# Designing a nanobody against small ribosomal subunit protein bS16

Target, small ribosomal subunit protein bS16: MAVKLRLTRMGNKKRAFYRIVAVNSETRRDGRPLEYIGFYNPMVDPAEVKIDAEKVQKWLALGAEPTDTVRNLIKKQQA

Starting nanobody, numbered sequentially along its chain: ELQLVESGGGLVQAGGSLTVSCAASGRGFSLYVLGWSRQAPGKERELVAGISTNGKAYYADTVKGRFTISRDNAKNTLYLQMNSLKPEDTAMYYCAARLLTSSGPLAAYWGQGTQVTVSG

All structures and effects on binding described here are computed, not measured.

1. The nanobody receives serine in place of Thr53 in CDR2 and tyrosine in place of Leu106 in CDR3. This mutant is expected to be a stronger binder than the starting design, which cannot be placed reliably on the target. Ser53 hydrogen-bonds to target Gln57 through both backbone and side chain, while Tyr106 lies against target Pro66 and Arg71. Either replacement could account for the gain. Both are carried into the parent, the best design so far, from which each new mutant is made and against which it is judged.

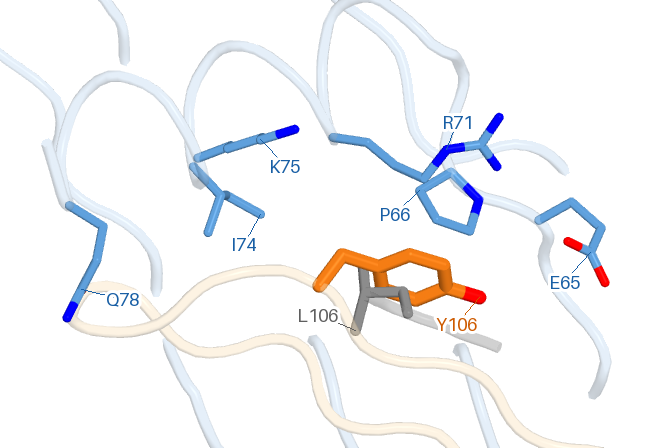
Tyrosine in place of Leu106 near target Glu65, Pro66 and Arg71, with the old side chain gray, the new one orange and target residues blue. These views use one predicted model apiece and draw its polar contacts as dashes; the text goes by what most predictions agree on, which may be fewer bonds.

2. With alanine in place of Val33 in CDR1, plus isoleucine in place of Leu100 and glutamate in place of Ser103 in CDR3, the mutant is expected to be a stronger binder. Ala33 keeps valine's contacts with target Leu60 and Ala61 but gives up Gln57. Ile100 stays against target Leu60 and Ile74 while leaving Val56 and Pro66. Glu103 has no lasting partner, although neighbouring Ser102 now meets target Gln78 and Ala79. A better fit around the hydrophobic Leu60 is plausible, but the effects cannot be separated. All three replacements enter the parent.

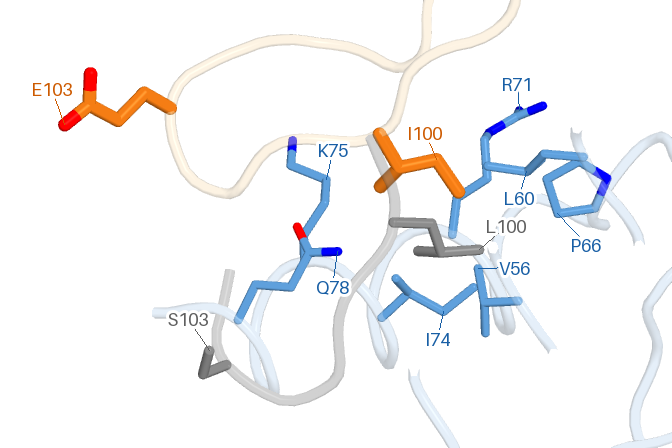
Isoleucine in place of Leu100 and glutamate in place of Ser103, with target Val56, Leu60, Pro66, Ile74 and Gln78.

3. Leucine in place of Arg98 in CDR3 is expected to give a much weaker binder. The arginine rests on target Leu60 and Gly63, hydrogen-bonds to the Gly63 backbone and forms a salt bridge with Glu65. With leucine, no dependable binding arrangement emerges. The shorter, nonpolar side chain probably lacks the reach and polar tip that suit this junction of helix and loop. The parent keeps Arg98.

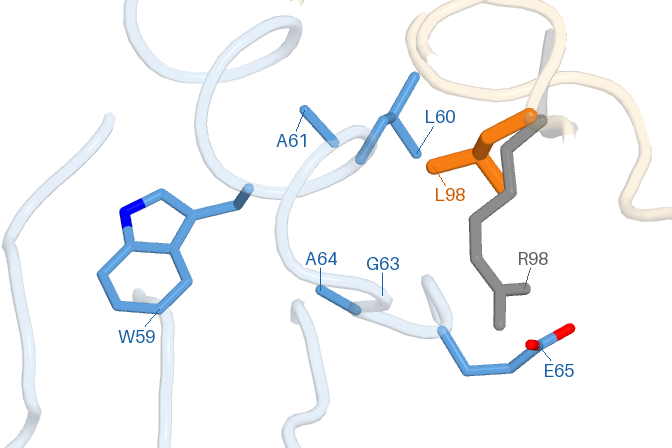
Leucine in place of Arg98, laid onto the parent's pose beside target Leu60, Gly63 and Glu65.

4. The mutant with aspartate in place of Tyr106 is expected to be a weaker binder. In the parent, tyrosine covers target Glu65, Pro66 and Arg71 and hydrogen-bonds to Glu65, whereas the mutant's position on the target is uncertain. Aspartate removes the broad ring and would bring a negative charge near Glu65, and either could explain the decline. Tyr106 stays.

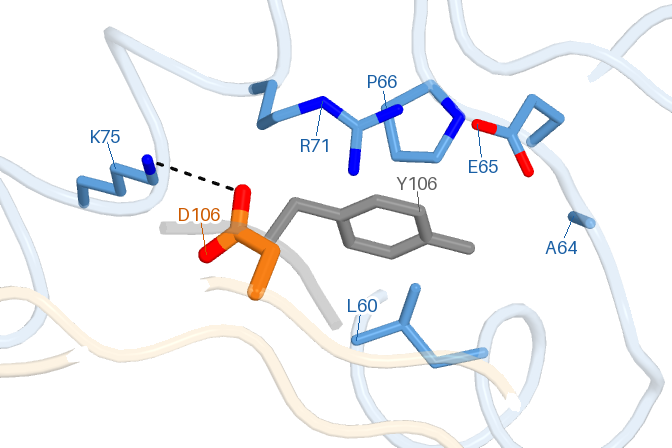
Aspartate in place of Tyr106, with target Glu65, Pro66 and Arg71.

5. Threonine in place of Ala33 yields what is expected to be a much weaker binder. Alanine's methyl group sits against target Leu60 and Ala61, and with threonine the complex is no longer modelled with confidence. Size alone is an incomplete explanation, since the similarly shaped valine was accommodated in mutant 1. More likely, a hydroxyl group is poorly suited to this nonpolar patch. The parent is unchanged.

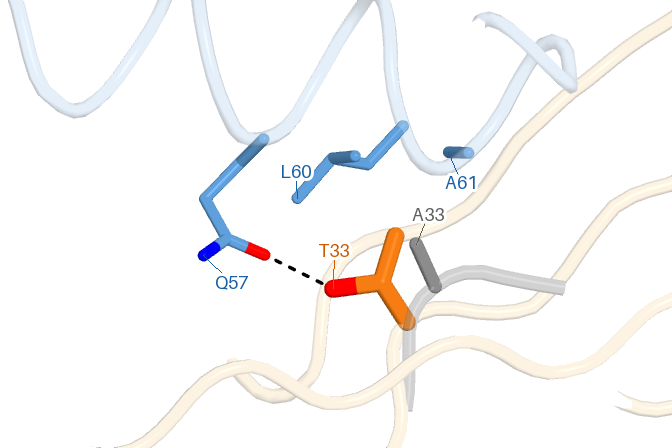
Threonine in place of Ala33, with target Gln57, Leu60 and Ala61.

6. Valine in place of Arg98 is combined with asparagine in place of Tyr106, and a much weaker binder is expected. The original side chains together span target Leu60, the loop from Gly63 to Pro66, and Arg71. Their shorter replacements presumably cannot cover this surface, and the mutant has no reliable placement. Mutant 3 suggests that losing arginine could suffice, so asparagine's share is unknown. Neither replacement is kept.

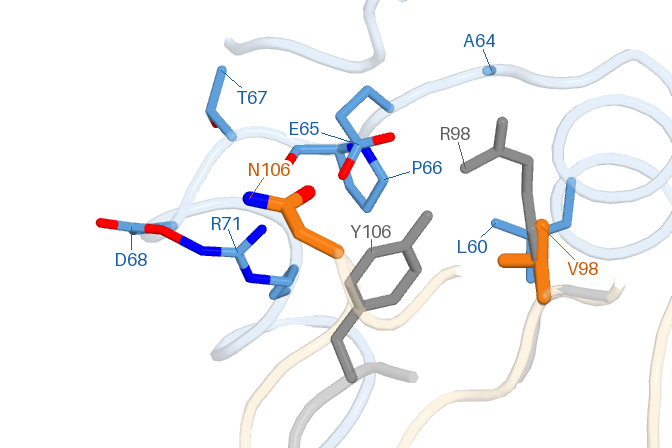
Asparagine in place of Tyr106 and valine in place of Arg98, laid onto the parent's pose near target Leu60, Glu65, Pro66 and Arg71.

7. Arginine in place of Pro105 in CDR3 is expected to make the nanobody a stronger binder. Proline only grazes target Lys75, and arginine only grazes Arg71, so the telling changes lie nearby. The backbone of binder Gly104 now hydrogen-bonds to target Arg71, and Ile100 gains contact with target Pro66. Removing proline's ring may let the loop settle more favorably. Binder Glu44 also leaves the like-charged target Glu26, Ser102 loosens from target Gln78, and Arg98 loses its salt bridge to target Glu65, which thus appears dispensable. This mutant becomes the parent.

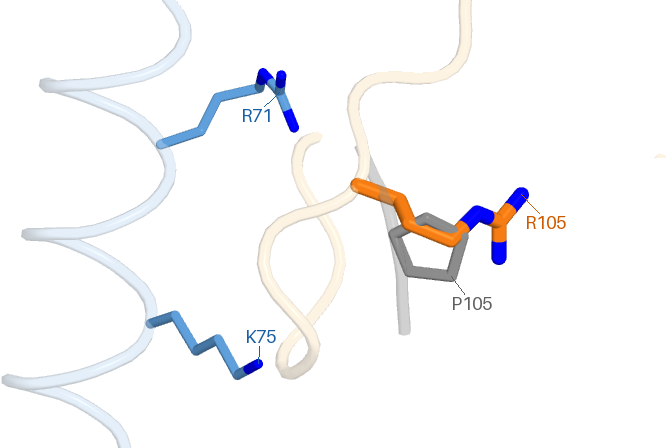
Arginine in place of Pro105, with target Arg71 and Lys75.

8. A mutant carrying glutamine in place of Ala33 and asparagine in place of Tyr58 in CDR2 is expected to be a much weaker binder. In the parent, Ala33 meets target Leu60 and Ala61, and Tyr58 lies along target Lys58, Ala61 and Leu62. The mutant finds no convincing fit. A larger, polar residue at position 33 is the likely difficulty, given the threonine result, but the paired replacement prevents a firm assignment. Both are discarded.

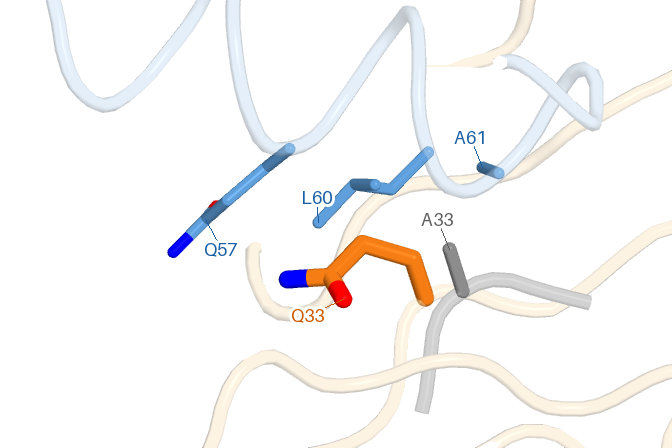
Glutamine in place of Ala33, with target Gln57, Leu60 and Ala61.

9. With glutamate in place of Ser102 and lysine in place of Arg105, both in CDR3, the nanobody is expected to bind about as well as the parent. Serine brushes target Lys75 and Gln78, and glutamate brushes only Lys75. Lysine, like arginine, has just a marginal contact with target Arg71. These side chains seem too peripheral for even a potential charge pair with Lys75 to matter. The parent stands.

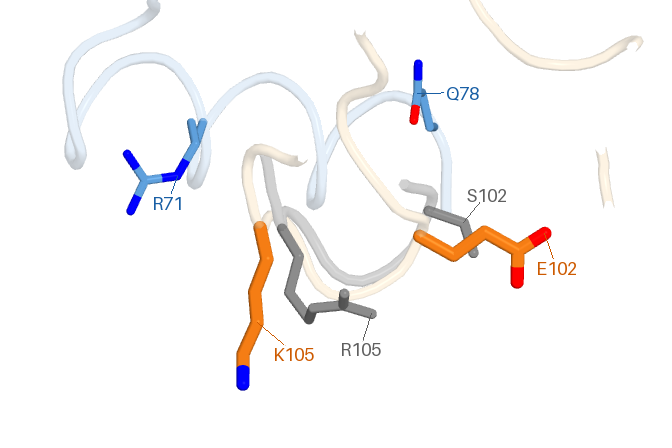
Glutamate in place of Ser102 and lysine in place of Arg105, with target Arg71 and Gln78.

10. Isoleucine in place of Ser102 leaves the expected binding strength about the same. Both residues merely skim target Lys75 and Gln78, so the added hydrophobic surface probably finds little to bury itself against. Elsewhere, binder Glu44 again approaches target Glu26. Serine is retained.

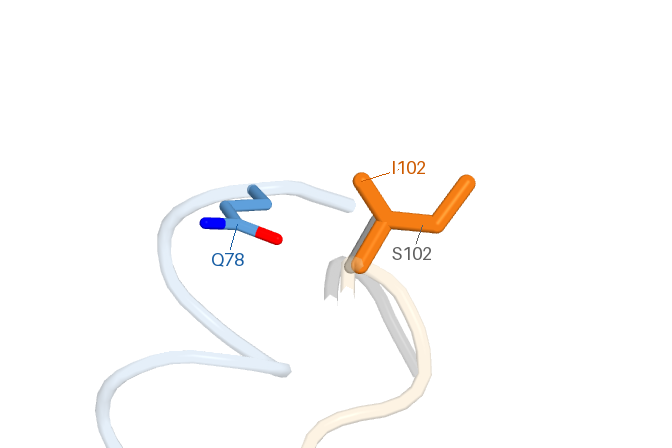
Isoleucine in place of Ser102, with target Gln78.

11. Threonine in place of Ser52 in CDR2 is expected to produce a stronger binder. Each side chain rests against target Gln57, so the contacts do not explain the gain. The extra methyl group might fill space or steady the loop, but this is conjecture. Thr52 joins the parent.

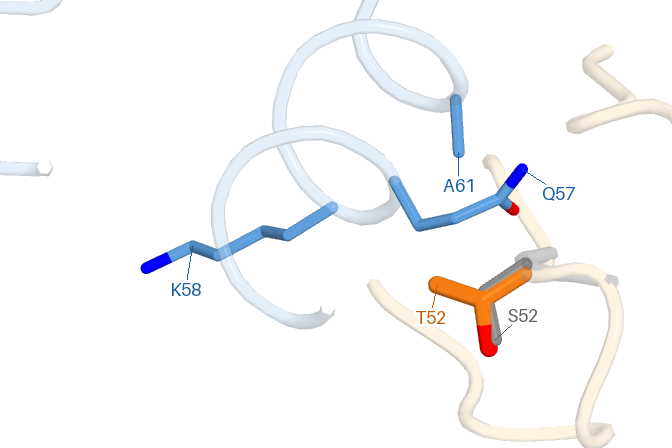
Threonine in place of Ser52, with target Gln57, Lys58 and Ala61.

12. This mutant has glutamate in place of Tyr58, glycine in place of Glu103 and leucine in place of Ala107, and is expected to be neither a stronger nor a weaker binder. Glu58 preserves tyrosine's contacts with target Lys58 and Leu62, and Thr52 now also reaches that lysine. In CDR3, position 103 still only grazes target Lys75, and position 107 has no steady partner before or after. An aromatic ring at position 58 therefore seems optional, although the replacements could offset one another. None is adopted.

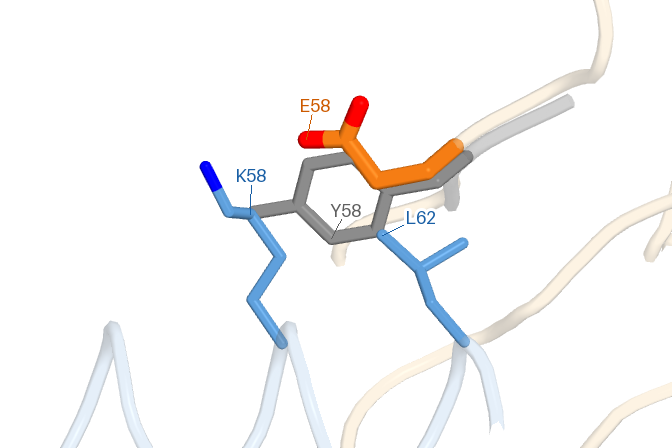
Glutamate in place of Tyr58, with target Lys58 and Leu62.

13. Aspartate in place of Thr101 in CDR3 is expected to give a binder comparable to the parent. Either residue makes only glancing contact with target Gln78, which suggests that the new charge stays at the rim of the interface. Binder Tyr106 picks up contact with target Leu60 without evident benefit. The parent keeps Thr101.

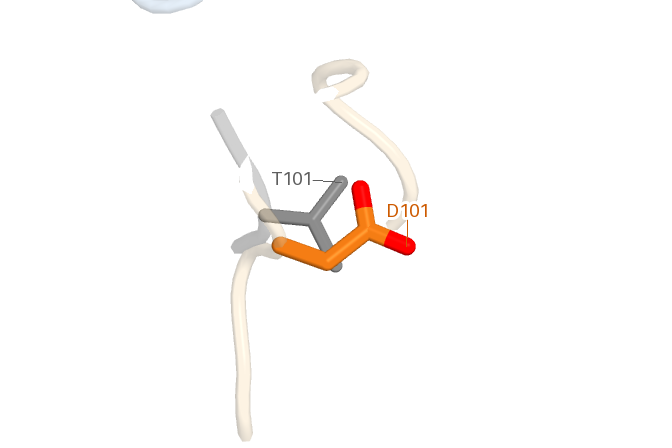
Aspartate in place of Thr101, with no target residue close enough to be drawn.

14. When asparagine in place of Tyr58 accompanies leucine in place of Tyr106, the result is expected to be a weaker binder. Asn58 still lies against target Lys58 and Leu62. Leu106, however, trades tyrosine's close fit on target Glu65 and Pro66 for faint contact with these residues, Leu60 and Arg71. Ser53 also loses its side-chain hydrogen bond to target Gln57, and Ile100 leaves target Pro66. New contacts from Ala33 to target Gln57, Thr52 to target Lys58 and Arg98 to the backbone of target Ala64 apparently do not compensate. Loss of the ring at position 106 is a plausible cause, though it is not isolated here. The parent is retained.

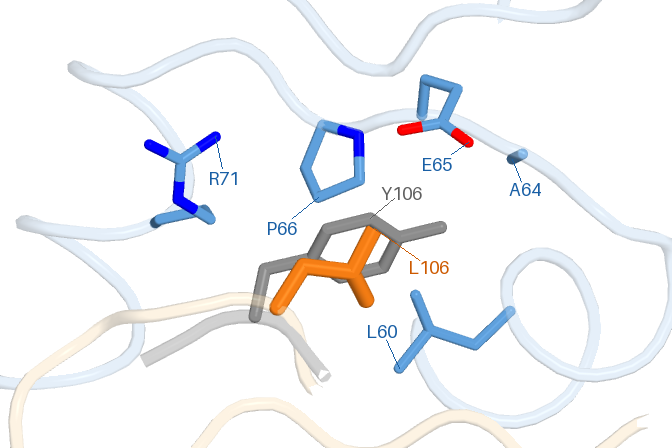
Leucine in place of Tyr106, with target Leu60, Glu65, Pro66 and Arg71.

15. Tyrosine in place of Ala33, methionine in place of Ile51 in CDR2 and serine in place of Arg98 together are expected to make a much weaker binder. The parent's Ala33 sits on target Leu60 and Ala61, its Arg98 lies on Leu60 and Gly63, and its Ile51 hardly reaches Ala61. The mutant cannot be positioned with confidence. Crowding at position 33 and lost reach at position 98 would both agree with earlier mutants, while methionine's effect remains unknown. None is carried forward.

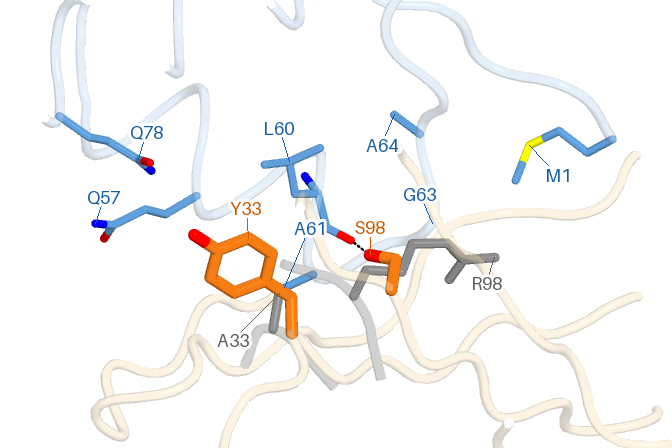
Tyrosine in place of Ala33 and serine in place of Arg98, with target Gln57, Leu60, Ala61 and Gly63.

16. With aspartate in place of Gly35 in CDR1 and glycine in place of Ser53, a much weaker binder is expected. Gly35 lies just within reach of target Ala61 and Ser53 hydrogen-bonds to target Gln57, but the mutant has no trustworthy arrangement to compare. Aspartate adds bulk and charge where there was no side chain, while glycine removes a hydroxyl group and may loosen CDR2. Either could be responsible, and the parent remains as it was.

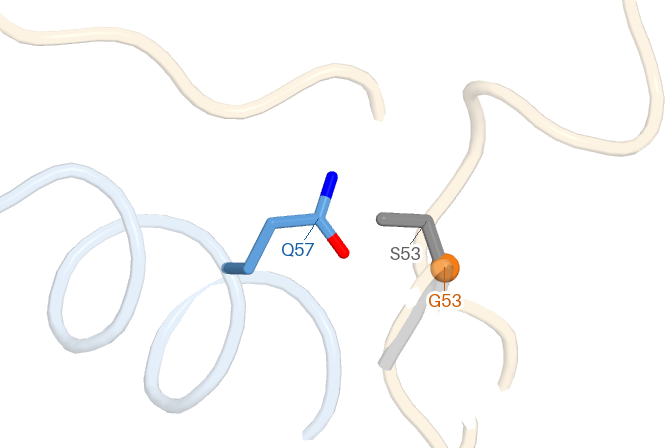
Glycine in place of Ser53, laid onto the parent's pose beside target Gln57.

The best design overall is mutant 11: ELQLVESGGGLVQAGGSLTVSCAASGRGFSLYALGWSRQAPGKERELVAGITSNGKAYYADTVKGRFTISRDNAKNTLYLQMNSLKPEDTAMYYCAARLITSEGRYAAYWGQGTQVTVSG

It differs from the starting nanobody by Ala33, Thr52, Ser53, Ile100, Glu103, Arg105 and Tyr106. It is expected to be a much stronger binder than the start, although its interface is predicted with only moderate confidence.

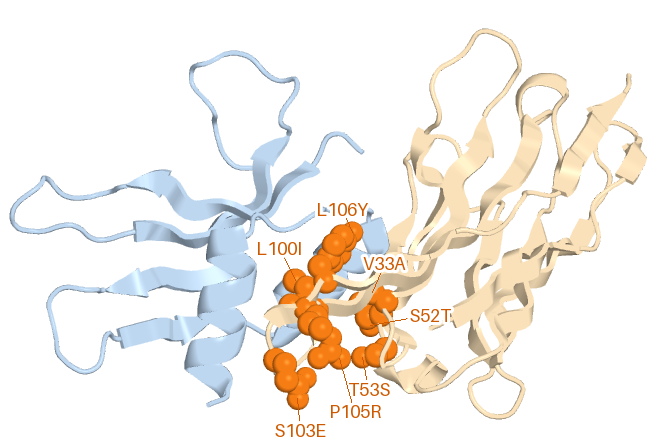
The whole final complex, with the target pale blue, the binder pale orange and the side chains that differ from the start as orange spheres.

The predictions favor a binder that covers the nonpolar surface formed by target Leu60, Ala61, Pro66 and Ile74 and makes hydrogen bonds at its edges. In the nanobody, this means a small nonpolar residue at position 33, a long arginine at 98, an aliphatic side chain such as isoleucine at 100 and a tyrosine ring at 106. Target Gln57 is met by Thr52, Ser53 and the backbone of Leu31, while target Leu62 is covered by Leu47 and Tyr58. Arginine is favored over proline at binder position 105, perhaps because it lets the Gly104 backbone reach target Arg71, and lysine appears to serve similarly.

Binder positions 101 to 103 and 107 seem tolerant but offer little on the evidence of the later mutants, and position 58 may not need its ring. The predictions argue against polar or bulky residues at position 33, shorter side chains at 98, loss of the ring at 106, and the pairing of aspartate at 35 with glycine at 53.